# Nanobody changes against a bacterial DUF4160 protein

The target is a DUF4160 domain-containing protein from bacteria.

Target sequence: MPTIAWFYGIAIRMYFKDHPPPHFEATYGEHEANIAIATGEVIDGRLPRTAARLVKQWTLAHQSELHSNWERARANIPLERIAGLDAD

Starting nanobody, numbered sequentially along its chain: QVQLVESGGGLVQPGGSLRLSCAASGFTFSDYALTWVRQAPGKGPEWIATISSSGYAYYADSTKGRFTISRDNAKNTLYLQMTSLKPEDTALYYCARDRDFYRGGLEYKYRGPGTQVTVSS

Structure prediction before any mutation:
């Protein structure tokens, strides 16, 4: 449920109680998709092509932070914010 | 209307096999990840397996190596092949779209009525 990143109108969320593979939810407008952390690819749902490309780029740049949050979620520890693509 | 209908359950001896089916309608089947869940009496729901829209399968540790999830997009049907069944596999098995599980927590918004699997000597 908590939002862990936001950039270019894309919200990144991660649920505390969830089953493998490690993933997160990306939303853009009315579009939503679950994204595998290992690949940045859509597991379920859809995003517009440009949003999907940005999410994949962001995922590959932040994989260790995303895996850390996945482990925190399974341990019921508060999640940490991750910098968006528009940071720096 | 989203509709999912499970079949293939029954009474089976330990070590036996069953193949469950889930017939889907009312949505674009090939766009969705699909999930099998089971619930034993007096217990919460237990995730069993998920198959992504592109066909990659993921399994819970309790059933890994014994159960196989698959899908036939031409027939809008999800399957669960179960082997080496144990008494602890006794439960109501139901299918759902995977995204409906994530959003609803313990309850799925769009799930079938389930099919009973009973493993007993």
């Amino acid at each position: 449920m908590p939002t862990i990143a936001w950039f270019y109108g894309i919200a990144i969320r991660m649920y505390f109680k969830d089953h493998p593979p490690p993933h997160f939810e990306a939303t853009y407008g009315e579009h939503e998709a679950n994204i595998a952390i290992a690949t940045g690819e859509v597991i379920d749902g859809r995003l517009p092509r440009t949003a999907a490309r940005l999410v994949k780029q962001w995922t590959l740049a932040h994989q260790s932070e995303l895996h850390s949050n996945w482990e925190r979620a399974r341990a019921n520890i508060p999640l940490e914010r991750i910098a968006g693509l528009d940071a720096d | 209307q989203v509709q999912l209908v499970e079949s293939g359950g029954g009474l089976v001896q330990p070590g036996g096999s069953l193949r469950l089916s889930c017939a889907a309608s009312g949505f674009t089947f090939s766009d969705y990840a699909l999930t099998w869940v089971r619930q034993a009496p007096g217990k919460g729901p237990e995730w069993i397996a998920t198959i992504s829209s592109s066909g990659y399968a993921y399994y819970a540790d309790s059933t890994k190596g014994r159960f196989t999830i698959s899908r036939d997009n031409a027939k809008n049907t999800l399957y669960l092949q179960m082997t080496s069944l144990k008494p602890e596999d006794t439960a109501l098995y139901y299918c759902a779209r995977d995204r409906d599980f994530y959003r609803g927590g313990l309850e799925y918004k769009y799930r079938g009525p389930g099919t009973q699997v009973t493993v007993s000597s």

All structures and changes in binding described here are computed predictions rather than experimental observations.

## 1. Y58F

Binder Y58, in CDR2, rests against target P21. What happens when Y58F removes its hydroxyl?

Prediction: The change is predicted to impair binding. The mutant cannot be placed reliably on the target, so its contacts are unknown. Since phenylalanine keeps the ring, the hydroxyl probably contributes.

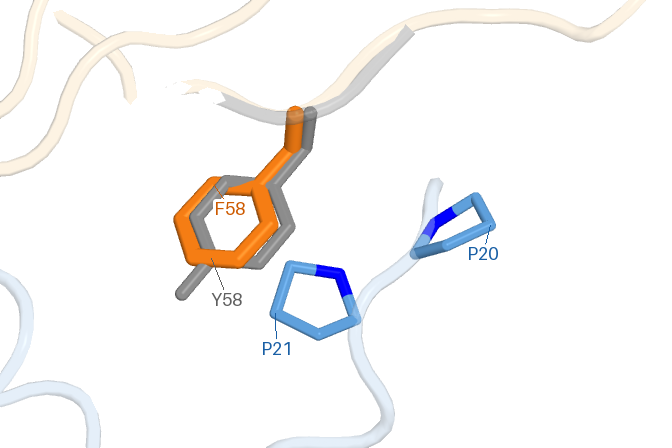
Y58F, with the old side chain gray, the new one orange, and target P20 and P21 blue. In every panel, a dashed line is a polar contact in that particular model; the text goes by what most predictions agree on, which may be fewer bonds.

## 2. Y58M

How does Y58M fare, replacing the same ring against target P21 with a flexible, nonpolar chain?

Prediction: Methionine is also predicted to impair binding. No dependable bound arrangement emerges, suggesting that hydrophobicity alone cannot replace tyrosine's flat ring and polar tip.

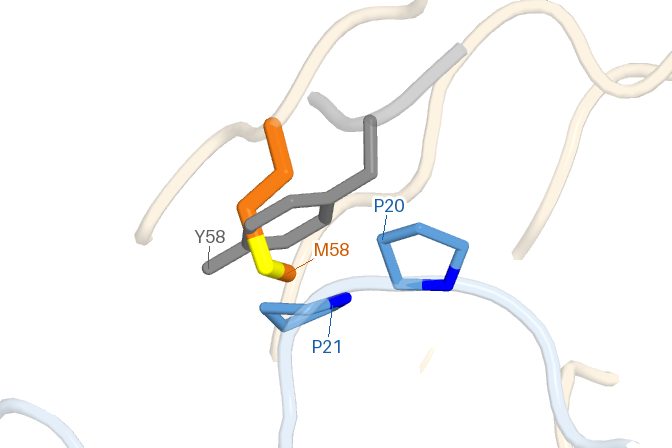
Y58M beside target P20 and P21.

## 3. Y102S

Binder Y102, in CDR3, has no consistent contact with the target. What follows from shrinking it with Y102S?

Prediction: This is predicted to improve binding, and the mutant becomes the parent, the design on which further changes are made. S102 hydrogen-bonds to target H19, perhaps because a small polar residue can approach where the bulky ring could not.

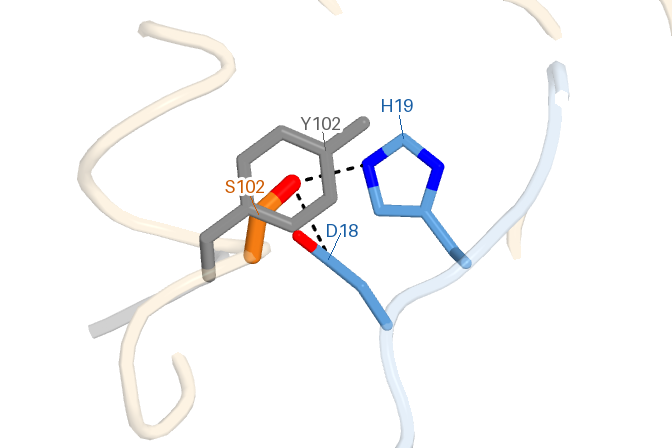
Y102S near target D18 and H19, with the old binder laid onto the new pose.

## 4. T50R

Binder T50, in CDR2, only grazes target H19 and I43. What does the long, positive side chain of T50R do here?

Prediction: It is predicted to impair binding severely. The mutant has no trustworthy placement on the target; arginine may simply be too large for the space.

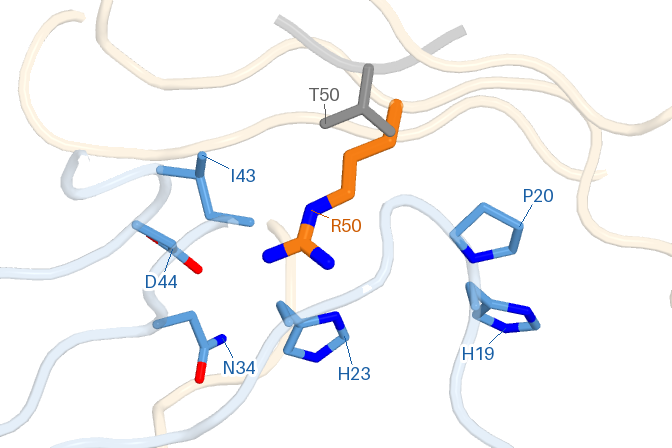
T50R among target H19, P20, H23, N34, I43 and D44.

## 5. Y58L

In the current parent, binder Y58 lies against target P21 and A36. What is the effect of Y58L, with its branched, nonpolar side chain?

Prediction: Leucine is predicted to impair binding greatly, leaving the bound position uncertain. All the replacements tried here lack the hydroxyl, and leucine probably also fits the surface less well than a ring.

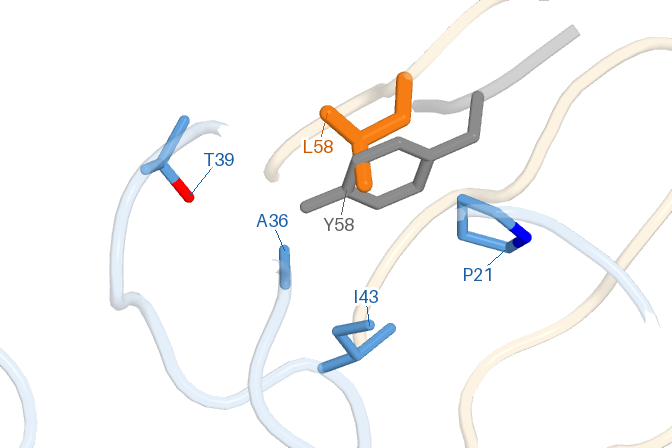
Y58L with target P21, A36, T39 and I43.

## 6. Y32K

Binder Y32, in CDR1, brushes target D44. What happens when Y32K puts a positive charge there?

Prediction: The change is predicted to improve binding and joins Y102S in the parent. K32 still only brushes D44, but the binder shifts. Its Y56 gains a hydrogen bond to target E41, while its Y58 and F101 meet target T39 and E32, respectively. Binder W47 leaves target H19, binder S53 loses a backbone hydrogen bond to target I43, and binder R99 loses its salt bridge to target D44. The benefit may come from this repositioning.

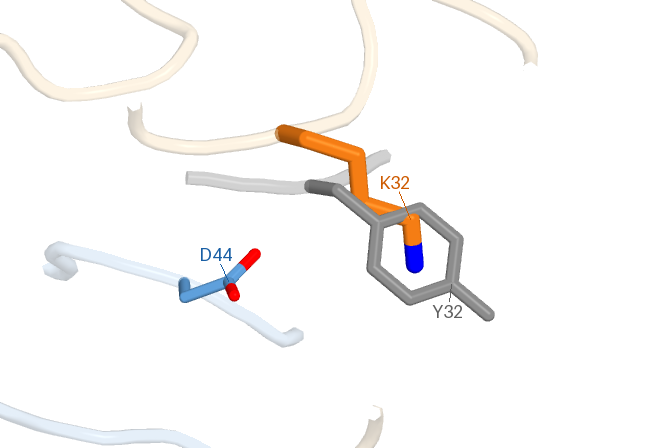
Y32K beside target D44.

## 7. D100H

Binder D100, in CDR3, makes no lasting target contact. Does it matter if D100H exchanges its carboxylate for an imidazole ring?

Prediction: The exchange is predicted to impair binding sharply. H100 makes no lasting contact either, so the contacts offer no explanation. Aspartate might help shape the loop.

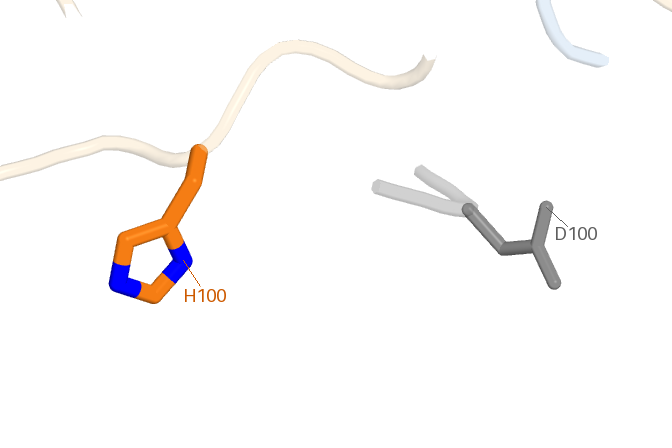
D100H, with the old binder laid onto the new pose and no target residue near enough to draw.

## 8. S52T

Binder S52, in CDR2, sits against target I43. What comes of adding a methyl group through S52T?

Prediction: The addition is predicted to impair binding. T52 still meets I43, so no lost contact accounts for this, though a branched side chain may fit less comfortably.

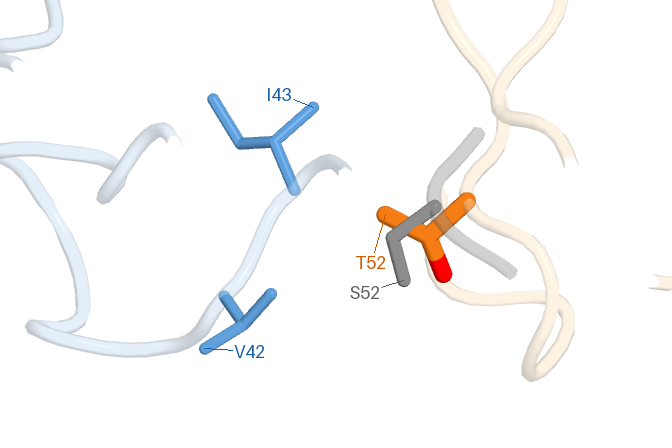
S52T beside target V42 and I43.

## 9. S53N

Binder S53, in CDR2, has only a glancing contact with target I43. How does the longer amide of S53N fare?

Prediction: Asparagine is predicted to improve binding and is carried into the parent. N53 restores the backbone-to-backbone hydrogen bond with target I43 and also bonds to the backbone of target G45. These bonds plausibly fasten CDR2 to this target loop.

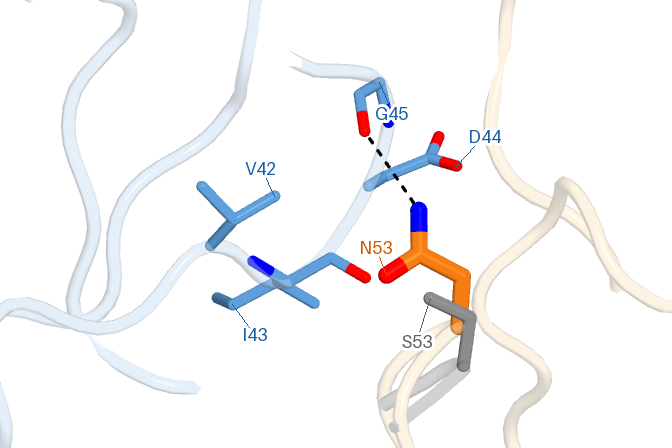
S53N along target V42, I43, D44 and G45.

## 10. D100H

With N53 in the parent, binder D100 still has no regular partner on the target. What does D100H do in this setting?

Prediction: Again it is predicted to impair binding severely. H100 finds no partner, and target G45 loses both its hydrogen bond with binder N53 and its contact with binder F101. This suggests an indirect effect through loop shape.

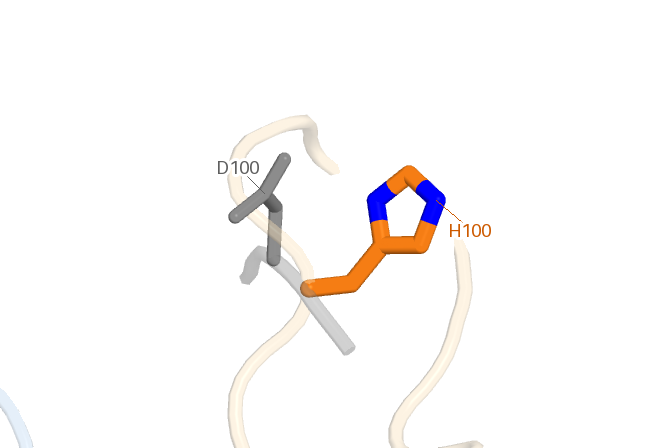
D100H, with no target residue close enough to show.

## 11. S52A

What if S52A removes the hydroxyl from binder S52, which rests against target I43?

Prediction: Its removal is predicted to impair binding, although A52 keeps that contact. Taken with S52T, this hints that both serine's small size and its hydroxyl matter.

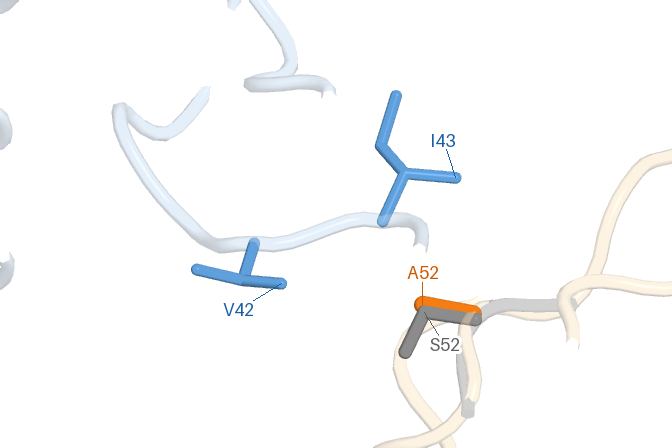
S52A beside target V42 and I43.

## 12. D31R

Binder D31, in CDR1, lightly touches target D44 and G45. What does reversing its charge with D31R do?

Prediction: Binding is predicted to stay about the same, so the parent keeps D31. R31 merely grazes D44, probably too loosely for the opposite charges to count.

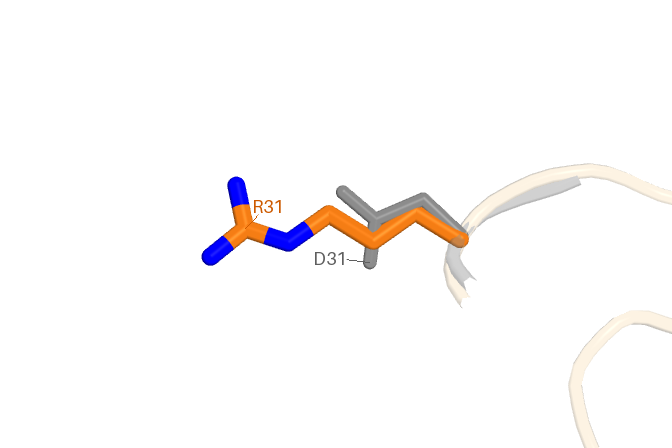
D31R, with no target residue within drawing distance.

## 13. K32T

Binder K32 makes marginal contact with target D44. How does the shorter, uncharged side chain of K32T compare?

Prediction: Threonine is predicted to impair binding. Its contact with D44 remains marginal, but the binder moves. Binder W47 and T50 trade target P21 for H19, binder A33 leaves target I43, and binder D31 gains a backbone hydrogen bond with target G45. The new seating appears less favorable overall.

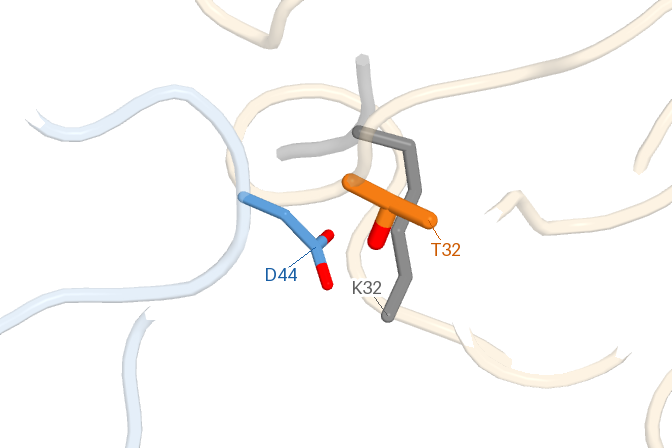
K32T beside target D44.

## 14. F101S

Binder F101, in CDR3, spreads across target E25, E32, A33, N34, D44 and G45. What happens when F101S takes away the ring?

Prediction: Little change in binding is predicted, and F101 stays. S101 hydrogen-bonds to target E32, and binder S102 gains a hydrogen bond to target E25. On this acidic patch, polar bonds may offset the lost packing.

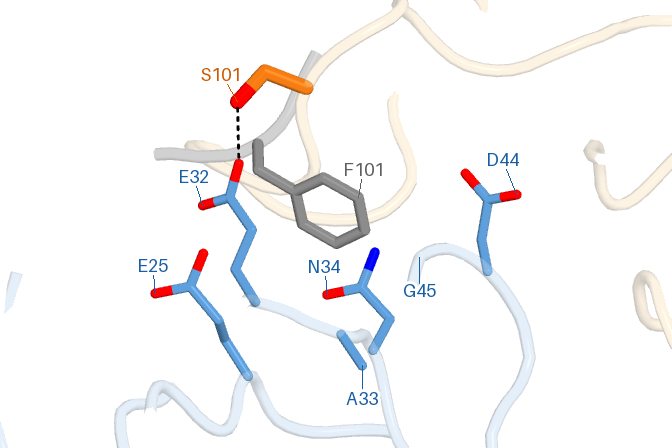
F101S among target E25, E32, A33, N34, D44 and G45.

## 15. K32R

Binder K32 only skims target D44. What results from K32R, which carries the same charge on a broader group?

Prediction: Arginine is predicted to impair binding. R32 forms a salt bridge with D44, but binder D98 and E107 now lie close to target D18, with E107 pressed against it. Repulsion among these acids may outweigh the bridge.

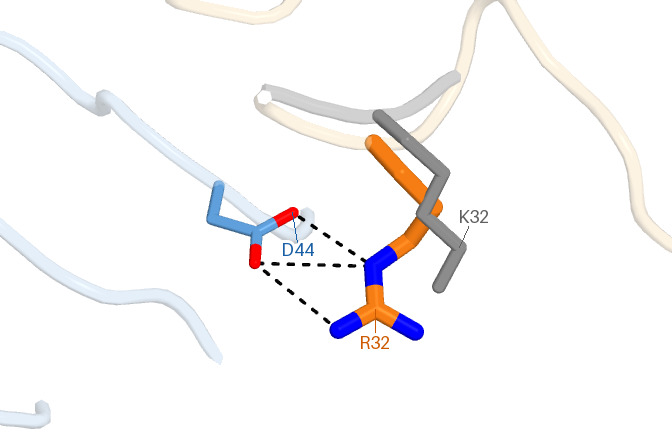
K32R beside target D44.

## 16. Y108R

Binder Y108, in CDR3, leans on target H19. How does Y108R, trading an aromatic ring for a positive chain, affect binding?

Prediction: The trade is predicted to impair binding greatly. R108 holds no stable contact, and the binder shifts. Its R99 gains salt bridges to target E32 and D44, its F101 leaves target E32 and G45 and meets H19, and its Y58 loses target T39. The tyrosine at 108 likely helps set the binder's orientation.

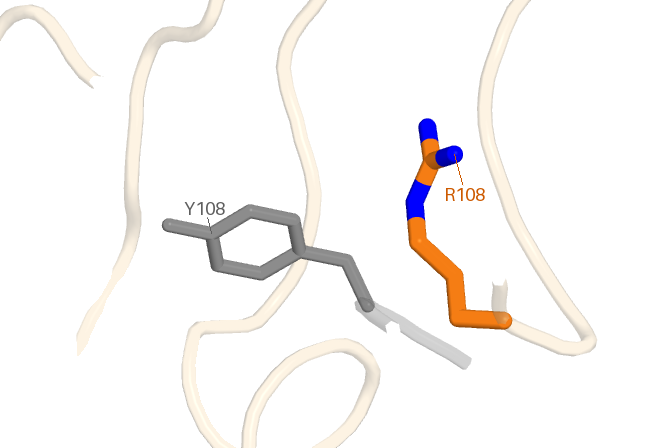
Y108R, with the old binder laid onto the new pose and no target residue near enough to draw.

## 17. R99H

In the parent, binder R99 in CDR3 forms a salt bridge with target D18. What follows from R99H, whose side chain is shorter and mostly neutral?

Prediction: The change is predicted to leave binding much as it was, and is not kept. H99 loses the bridge and only brushes target D44, suggesting that the bridge adds little.

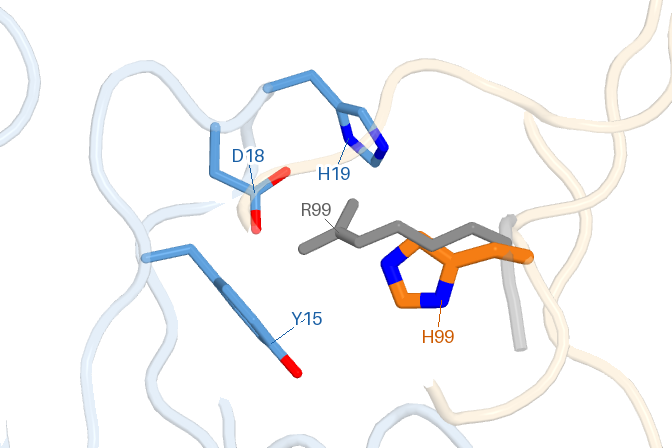
R99H near target Y15, D18 and H19.

## 18. L106R

Binder L106, in CDR3, contacts target K17. What happens when L106R makes it longer and charged?

Prediction: Predicted binding is essentially unchanged, so L106 remains. R106 lies against target F16, K17 and D18 and hydrogen-bonds to the F16 backbone. The cost of restraining a flexible, charged chain may cancel these gains.

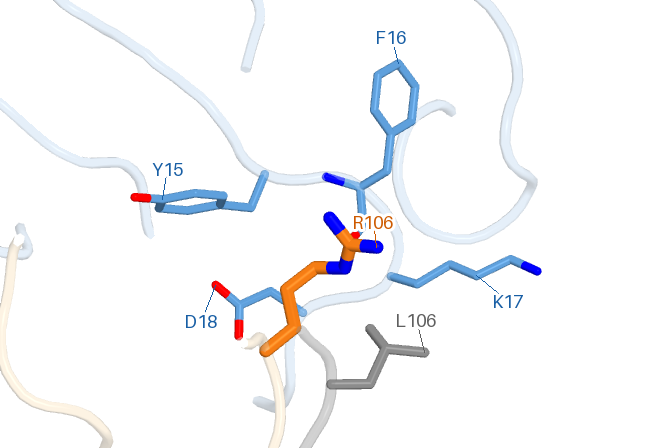
L106R along target Y15, F16, K17 and D18.

## 19. S102T

The backbone of binder S102 now hydrogen-bonds to target Y15 and E25. What does the extra methyl of S102T do?

Prediction: The mutant is predicted to bind about as well as the parent, which is retained. T102 has no persistent target contact, so the contacts do not explain the tie. The earlier gain from Y102S may owe more to removing bulk than to any particular bond.

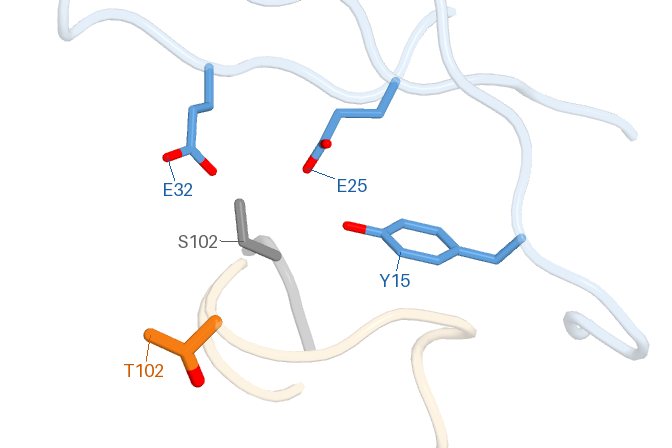
S102T near target Y15, E25 and E32.

## What this target wants from a binder

The best design combines Y32K, S53N and Y102S. Together they are predicted to improve binding greatly over the start, with moderate confidence in the modelled interface.

Final sequence: QVQLVESGGGLVQPGGSLRLSCAASGFTFSDKALTWVRQAPGKGPEWIATISNSGYAYYADSTKGRFTISRDNAKNTLYLQMTSLKPEDTALYYCARDRDFSRGGLEYKYRGPGTQVTVSS

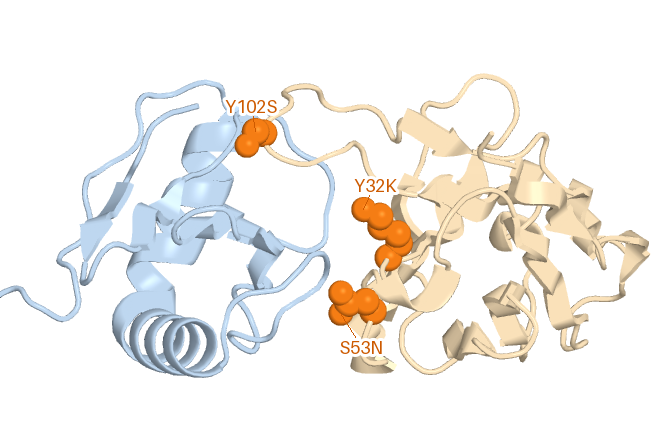
The final complex, with the target pale blue, the binder pale orange, and side chains that differ from the start as orange spheres.

The predictions favor tyrosine at binder position 58, lying against target P21, A36 and T39 and hydrogen-bonding to T39, and at 108, against target H19. Along the target loop from I43 to G45, they favor a small serine at binder position 52 and a hydrogen-bonding asparagine at 53. Binder A33, W47, Y56 and D98 also line the interface, but their preferences are untested.

Elsewhere in the binder, the predictions favor lysine at 32, aspartate over histidine at 100, and a small polar residue at 102, possibly for their effects on seating and loop shape. Positions 31, 99, 101 and 106 tolerate the replacements tried.

They argue against arginine at binder position 50, against replacing Y58 or Y108, and against arrangements that bring binder acids close to target D18. Although the site is acidic, an added positive charge or salt bridge is not by itself enough to improve predicted binding.